User: The target is a DUF6968 domain-containing protein from Corynebacterium.
Target sequence: MDNTIQPLVSRTLHREDGSSVTVEIAAPVNRGEDFWETRWRITGLSDGDVEFASGGVDSMQSLLAALAMSGDRVAEDSSLSFLEGPGTGLLHSGKREDGFYTAVLRMPT
Starting antibody Fv, numbered sequentially along each chain: VH: EVQLVESGGGLVQPGGSLRLSCAASGFTFDLYIMHWVRQAPGKGLEWVARIIPQYGKTNYADSVKGRFTISADTSKNTAYLQMNSLRAEDTAVYYCARQEFTPEGLKMSYWGQGTLVTVSS VL: DIQMTQSPSSLSASVGDRVTITCRASQDISDLLAWYQQKPGKAPKLLIYSADILDSGVPSRFSGSGSGTDFTLTISSLQPEDFATYYCQQQLKTPYTFGQGTKVEIK

Here is the predicted structure of the unmutated complex.
């Protein structure tokens, strides 16, 4: 059986050579009382596709974790951009302190 | 790596109180869940309480609800179990344990050495 | 509350034997089940989580299977260091109950 993620949201990123990378984020799923899970997938990376699941204590936390983790992963490849703009425009991890971290998003205004 | 050390156990009379501490070292800043699990002499494991320290979300076993309070101080990487109105059946070794989120699920891989609580006249 | 029933409560086996321990949940817990090993005077040690995922550093002779209500821990070739008591625990919802334990004796 094909185990295909049904994305809630996605983004296609491009390199200068015209190749592309796609980030897909599924809807959060409740696994248990203290366990929500948001699966995500990145296809087209030069070192292979990535599929992962980010956990959290509620749907929002698992979703935010998935966004930050997938964003961090594509940020490792500086050749990727969204449309003709600088960078990927995706969420990524920022400053960490006191058992927490700040997630940041830089969006065109 | 991650180490958990319990303290605060001892001998107490019925109706008395004790506060257990679980100090953690080697932690990352990732989300986690802290549990207290107890084991009466010669008996099996009994889950007591959990807290999600970053958010203060708690829950308790019915046998301790209303008498025990779990809390945490994230700045000290320490969880606590305040035990009030102690009964003989609360006599046990009390373990703290840390549970983590992984892509394959939840795993409770880090346990302290335990601290003995004895409730007797 | 979810009741976890282990069987057998104890067993004796020889080095090299295949050992099987079962755990039954009173309701569907999906794959949210962990197995622990405990030796006398020691804290429990995680062996398996999510029913069949081996924790890091656990010998490959340990394996888990099952989903829903019926779960199995298998030791494919029992070793002297496997003398211990084994517990299952459901992780679906509070209270996160344990089975009553299975004592394994090497003979």
């Amino acid at each position: 059986m094909d185990n295909t993620i049904q994305p809630l949201v996605s983004r296609t990123l491009h390199r200068e050579d015209g190749s592309s990378v796609t980030v897909e984020i599924a809807a959060p799923v409740n696994r248990g009382e203290d366990f929500w899970e948001t699966r995500w997938r990145i296809t087209g990376l030069s070192d292979g596709d990535v599929e992962f699941a980010s956990g959290g204590v509620d749907s929002m936390q698992s979703l935010l974790a998935a966004l930050a983790m997938s964003g961090d992963r594509v940020a490792e490849d500086s050749s990727l951009s969204f449309l003709e703009g600088p960078g990927t425009g995706l969420l990524h991890s920022g400053k960490r302190e006191d058992g927490f971290y700040t997630a940041v998003l830089r969006m065109p205004t | 790596e991650v180490q958990l050390v319990e303290s605060g156990g001892g001998l107490v009379q019925p109706g008395g109180s004790l506060r257990l501490s679980c100090a953690a070292s080697g932690f990352t800043f990732d989300l986690y869940i802290m549990h207290w699990v107890r084991q009466a002499p010669g008996k099996g494991l009994e889950w007591v309480a959990r807290i999600i320290p970053q958010y203060g979300k708690t829950n308790y076993a019915d046998s301790v609800k209303g008498r025990f309070t779990i809390s945490a101080d994230t700045s000290k990487n320490t969880a606590y179990l305040q035990m009030n109105s102690l009964r003989a059946e609360d006599t046990a070794v009390y373990y703290c344990a840390r549970q983590e989120f992984t892509p394959e699920g939840l795993k409770m891989s880090y346990w302290g050495q335990g601290t003995l609580v004895t409730v007797s006249s | 509350d979810i009741q976890m029933t282990q069987s057998p409560s104890s067993l004796s086996a020889s080095v090299g034997d295949r050992v099987t321990i079962t755990c039954r949940a009173s309701q569907d817990i999906s794959d949210l089940l962990a197995w622990y090993q405990q030796k006398p005077g020691k804290a429990p040690k995680l062996l398996i989580y999510s029913a069949d995922i081996l924790d890091s550093g656990v010998p490959s002779r340990f394996s888990g299977s099952g989903s829903g209500t019926d779960f199995t821990l298998t030791i494919s070739s029992l070793q002297p260091e496997d003398f211990a008591t084994y517990y299952c625990q459901q992780q679906l919802k509070t209270p996160y109950t344990f089975g009553q334990g299975t004592k394994v004796e090497i003979k």

Expert: All structures and binding effects here come from prediction, not from laboratory measurement.

User: What does light Q91H/Y96D do to the interaction with the target?

Expert: It is predicted to tighten it, and this variant becomes the parent sequence. Light Tyr96 only grazes target Glu33, and neither new CDR-L3 residue makes a steady contact. The benefit may be indirect: heavy Lys57 gains a salt bridge to target Glu33, while heavy Gln54 trades packing on target Phe100 for a hydrogen bond to Gln61.

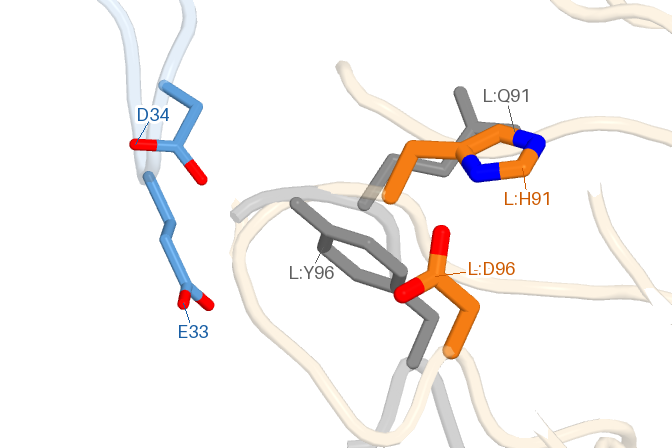
Light Q91H/Y96D near target Glu33 and Asp34, with old side chains gray, new ones orange and target residues blue. These views use one predicted model apiece and draw its polar contacts as dashes; a bond that most other predictions lack is treated as absent in the text.

User: What does heavy E104N with light D31N do to affinity?

Expert: Predicted affinity barely moves, so the parent sequence stays. Heavy position 104 has no steady contact either way. Light Asn31 replaces the aspartate's salt bridge to target Arg31 with a hydrogen bond, suggesting that a neutral polar partner suffices.

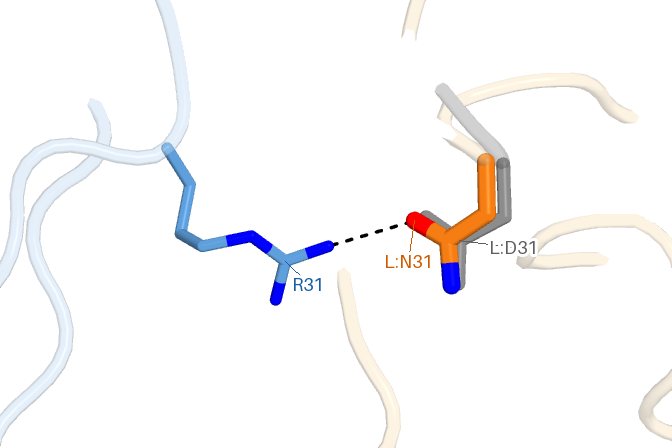
Light D31N beside target Arg31.

User: Does heavy L31Y/R50H improve on the parent sequence?

Expert: No, predicted binding declines sharply, with no reliable pose. In the parent, heavy Leu31 rests on target Phe100, and heavy Arg50 forms salt bridges with target Glu33 and Asp34. Shorter, mostly neutral histidine is probably a poor partner for that acidic pair, though tyrosine's bulk could also contribute.

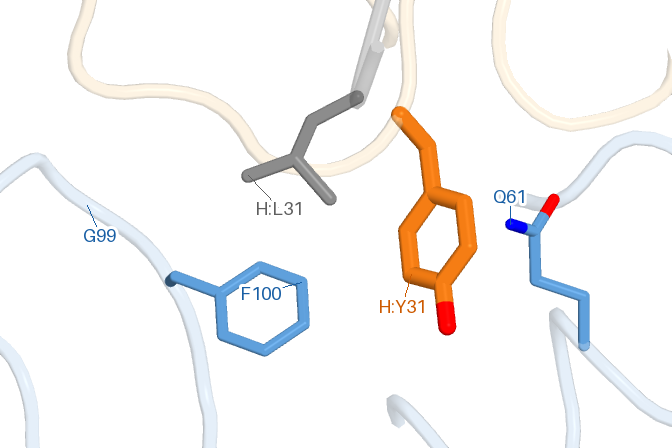
Heavy L31Y laid onto the parent's pose, near target Gln61, Gly99 and Phe100.

User: How would you describe the impact of heavy Y55F/T102N?

Expert: Strongly negative, by prediction. Heavy Phe55 still packs against target Val57, and heavy Asn102 loses only threonine's faint touch on target Glu37. However, the pose shifts, and heavy Gln54 loses its hydrogen bond to target Gln61. The missing tyrosine hydroxyl may matter, but neither edit is isolated.

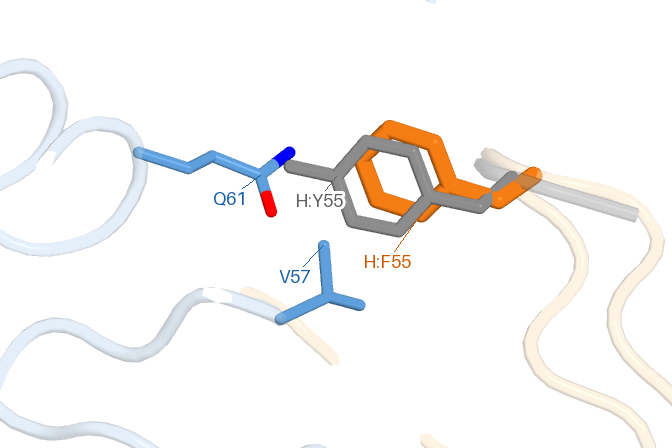
Heavy Y55F near target Val57 and Gln61, with the old binder laid onto the new pose.

User: Say what light L92N/T94E does to the interaction.

Expert: It is expected to loosen it greatly, and no dependable pose emerges. In the parent, light Leu92 bonds backbone to backbone with target Glu33, which light Thr94 holds through hydrogen bonds and packing. A glutamate at 94 would plausibly repel that acidic residue.

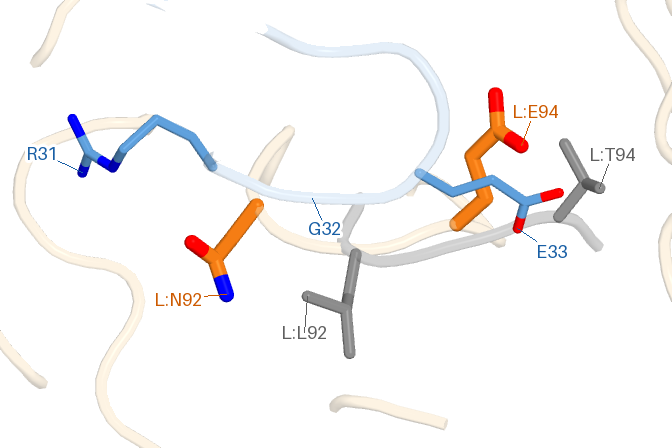
Light L92N/T94E near target Arg31, Gly32 and Glu33.

User: What happens to affinity with heavy P103S and light L92D?

Expert: It stays about level in the prediction, so neither edit is kept. Heavy Ser103 packs on target Phe52 as proline does and adds a hydrogen bond to the backbone of target Ala53. Light Asp92 retains the bond to target Glu33, which needs only main-chain atoms.

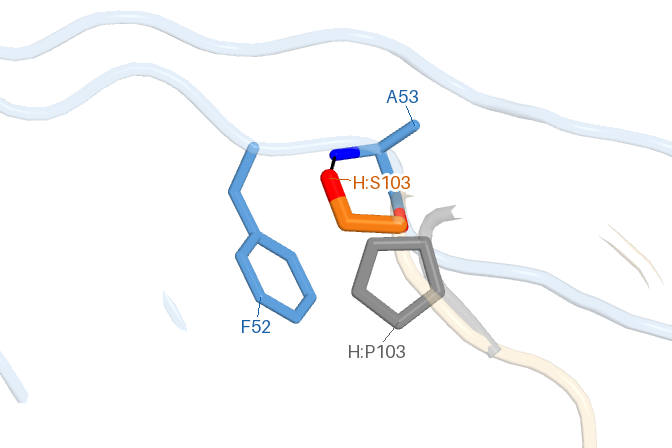
Heavy P103S beside target Phe52 and Ala53.

User: Does heavy I33F/Q54N bind better than the parent sequence?

Expert: Yes, predicted binding improves, and both edits carry forward. Heavy Ile33 hardly reaches target Val57, whereas the larger phenylalanine lies against both Val57 and Asp34. Heavy Asn54 gives up glutamine's hydrogen bond to target Gln61 for packing and a backbone hydrogen bond at target Gly99. Either change could account for the gain.

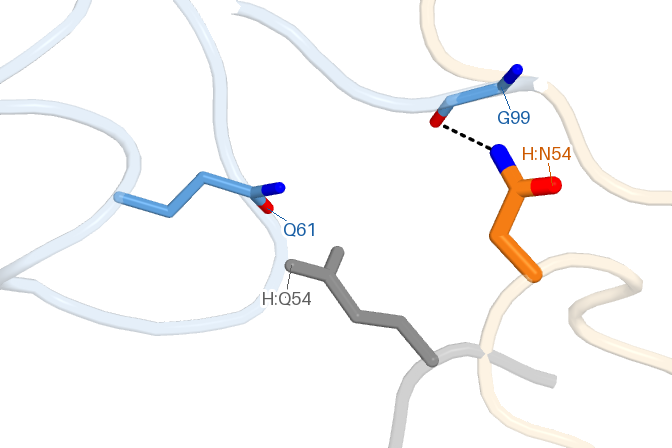
Heavy Q54N near target Gln61 and Gly99.

User: What is the impact of heavy G105S with light T94S?

Expert: Most likely negative, according to the model. Heavy Ser105 only brushes target Phe35 and Glu37. Light Ser94 keeps the hydrogen bonds to target Glu33 but loses the packing, so threonine's methyl group may be useful. Light Leu32 also slips off target Phe35.

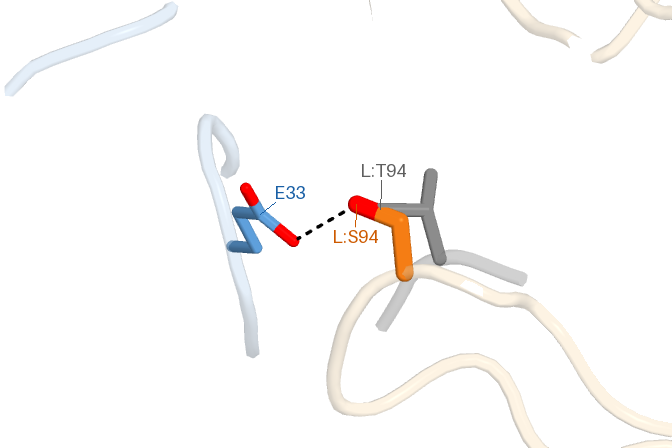
Light T94S beside target Glu33.

User: What does heavy P103M with light T94A do to the interaction?

Expert: It loosens it considerably in the prediction. Heavy Met103 still meets target Phe52, but light Ala94 keeps only the backbone hydrogen bond to target Glu33. Losing both hydroxyl and packing is the likelier cause, although methionine's length may play a part.

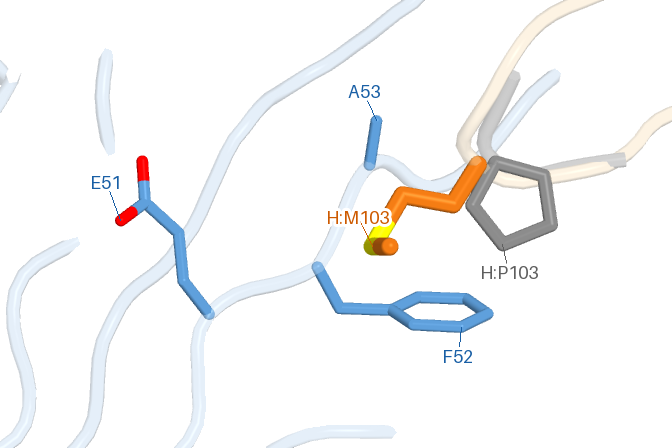
Heavy P103M near target Glu51, Phe52 and Ala53.

User: How does heavy D30W/L106W affect affinity?

Expert: Predicted affinity falls steeply, and the model finds no convincing pose. In the parent, heavy Asp30 has no steady contact, and heavy Leu106 sits against target Phe35. Either tryptophan might be too large for its site.

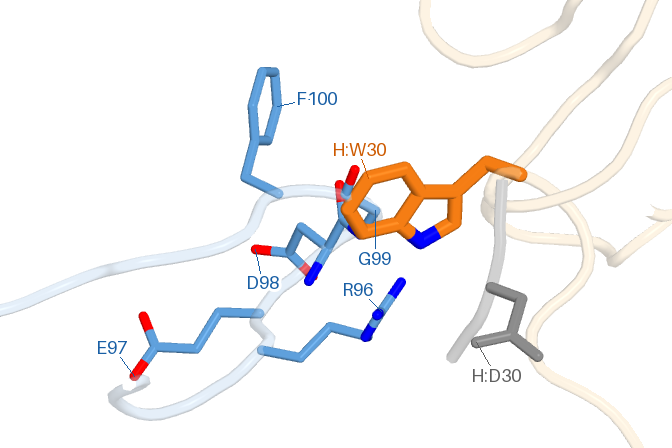
Heavy D30W laid onto the parent's pose, near the target stretch from Arg96 to Phe100.

User: Is binding improved in the heavy D30T/Y55Q version?

Expert: No, it is predicted to be far weaker, again without a trustworthy pose. Heavy Asp30 has no steady partner to lose, but heavy Tyr55 hydrogen-bonds to target Gln61 in the parent. Glutamine is polar too, yet may lack the ring's reach and rigidity. Both replacements of Asp30 also accompany large losses, so it remains a suspect.

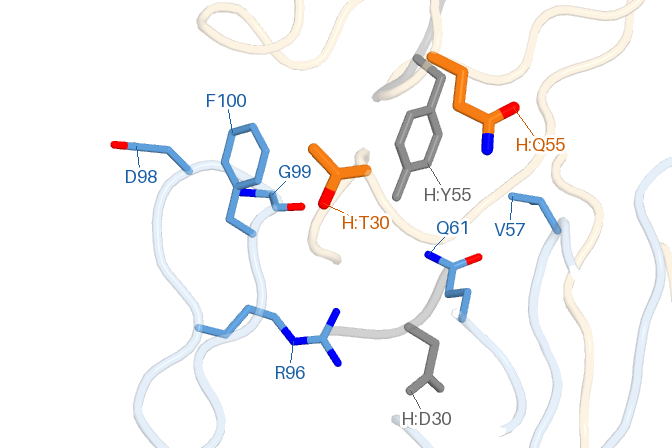
Heavy D30T/Y55Q laid onto the parent's pose, near target Val57, Gln61, Arg96 and Gly99.

User: How would you describe the impact of heavy F29S/F101L?

Expert: Probably negligible, as modelled, and the parent sequence stands. Heavy Ser29 loses phenylalanine's packing on target Arg96, while heavy Asp30 gains a salt bridge to that arginine. Heavy Leu101 keeps target Phe35 but no longer covers Gly55 and Gly56. These changes may offset one another.

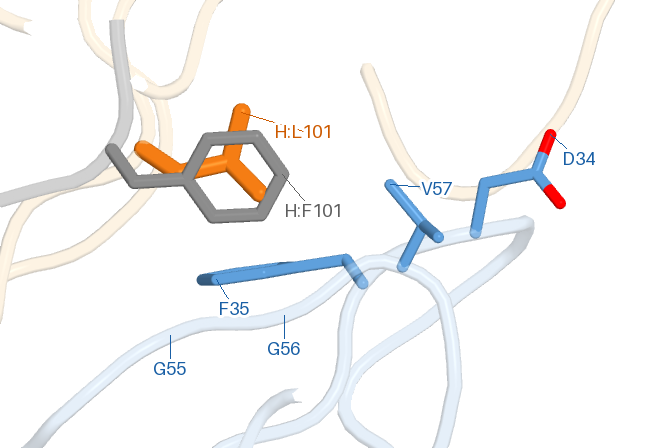
Heavy F101L near target Phe35, Gly55 and Gly56.

User: Say what heavy F29G with light L92I does to the interaction.

Expert: It is predicted to tighten it, giving a new parent sequence. Heavy Gly29 gives up the contact with target Arg96, and neighboring heavy Asp30 settles against target Gly99. Light Ile92 preserves the backbone bond to target Glu33. Glycine may let CDR-H1 adjust, but the contacts do not clearly explain the gain.

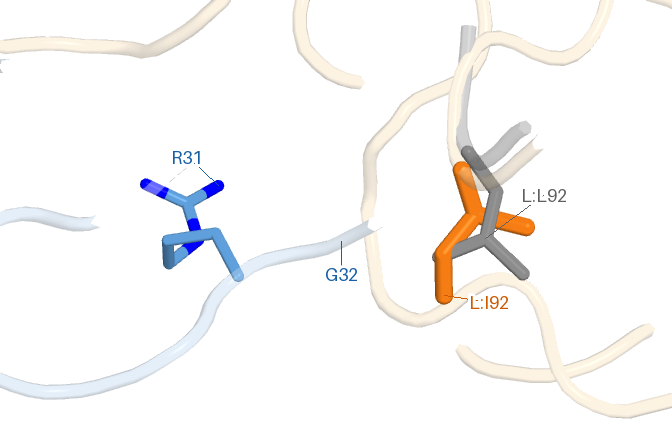
Light L92I near target Arg31 and Gly32.

User: What does heavy R50T/L106F do to affinity?

Expert: It greatly reduces predicted affinity. Heavy Phe106 packs on target Phe35 as leucine does, but heavy Thr50 loses the salt bridges to target Glu33 and Asp34. Heavy Asn59 also loses its hydrogen bond to that glutamate. As with histidine, the missing long, positive side chain is the likely problem.

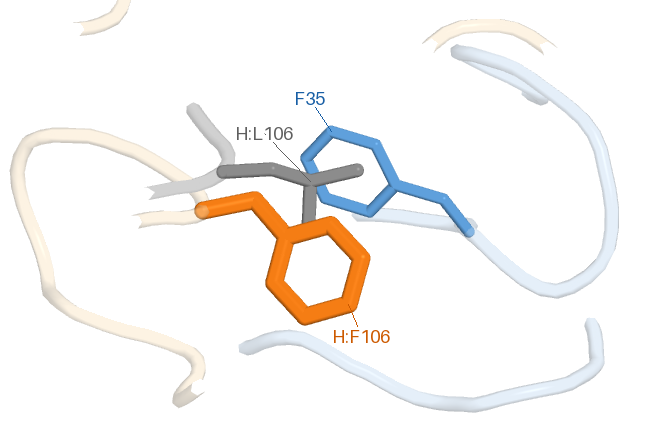
Heavy L106F beside target Phe35.

User: Does heavy L106V with light K93Y improve binding?

Expert: No, modelled binding declines. Light position 93 only skims target Glu33 as either residue, though tyrosine removes a positive charge near it. Heavy Val106 still touches target Phe35, but light Leu32 leaves that ring and heavy Phe101 leaves target Gly56. The shorter valine may support this cluster less well.

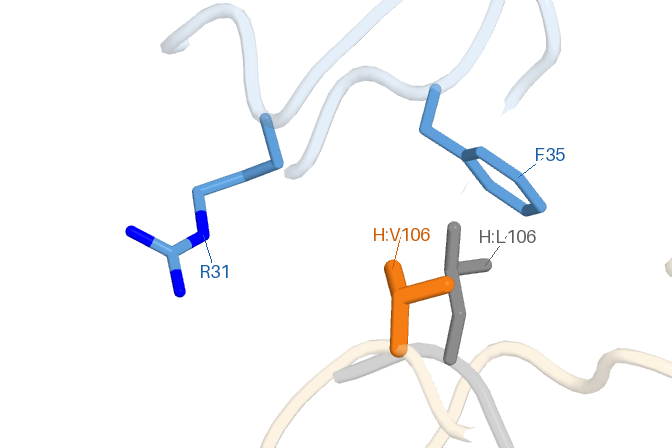
Heavy L106V near target Arg31 and Phe35.

User: What is the impact of light H91Q/I92L?

Expert: Most likely negligible in the prediction, so the parent sequence is retained. Light position 91 has no steady contact either way, and light Leu92 keeps the backbone bond to target Glu33. Both edits restore starting residues, which hints that light Y96D and heavy F29G matter more in their respective pairs.

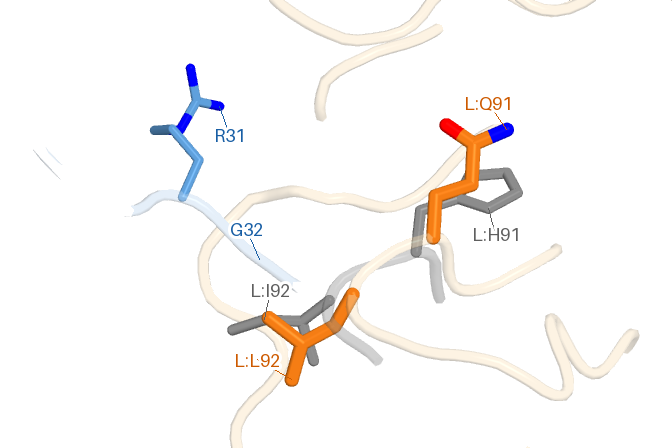
Light H91Q/I92L near target Arg31 and Gly32.

User: Which design is best overall, and what does this target want from a binder?

Expert: The best carries heavy F29G/I33F/Q54N and light Q91H/L92I/Y96D. It has a confidently modelled interface and is predicted to bind far better than the start.
Its sequence: VH: EVQLVESGGGLVQPGGSLRLSCAASGFTGDLYFMHWVRQAPGKGLEWVARIIPNYGKTNYADSVKGRFTISADTSKNTAYLQMNSLRAEDTAVYYCARQEFTPEGLKMSYWGQGTLVTVSS VL: DIQMTQSPSSLSASVGDRVTITCRASQDISDLLAWYQQKPGKAPKLLIYSADILDSGVPSRFSGSGSGTDFTLTISSLQPEDFATYYCQQHIKTPDTFGQGTKVEIK

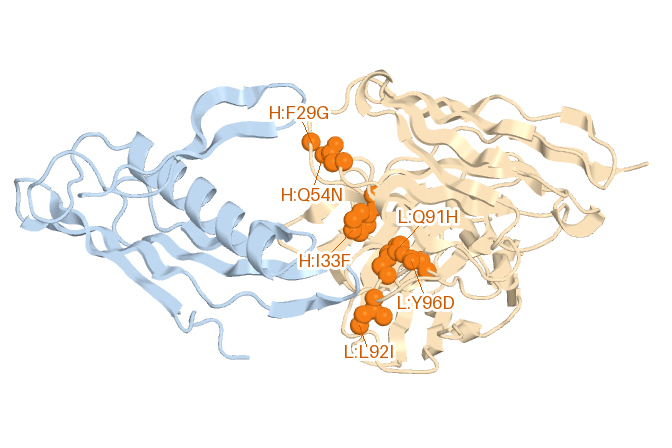
The whole final complex, with the target pale blue, the binder pale orange and side chains that differ from the start as orange spheres.

The predictions favor surrounding the target's acidic Glu33 and Asp34 loop with positive charges and hydrogen-bond donors: heavy Arg50, Lys57 and Asn59, plus light Thr94. Light position 92 contributes its backbone and accepts several side chains.

They also favor hydrophobic cover for target Phe35, from heavy Phe101, heavy Leu106 and light Leu32, and an aromatic ring at heavy 33 against target Val57. Around the edges, heavy Tyr55 suits target Gln61, heavy Asn54 fits by target Gly99 and Phe100, and light Asp31 or Asn31 pairs with target Arg31. Small residues are accepted at heavy 29, and proline or serine at heavy 103.

Variants that replace heavy Arg50, Asp30, Tyr55 or Leu106, or light Thr94, all fare worse in the predictions. Because the edits come in pairs, individual blame is inferred, but the clearest things to avoid are removing positive charge or hydrogen bonds from the target's acidic loop and placing a negative charge at light 94.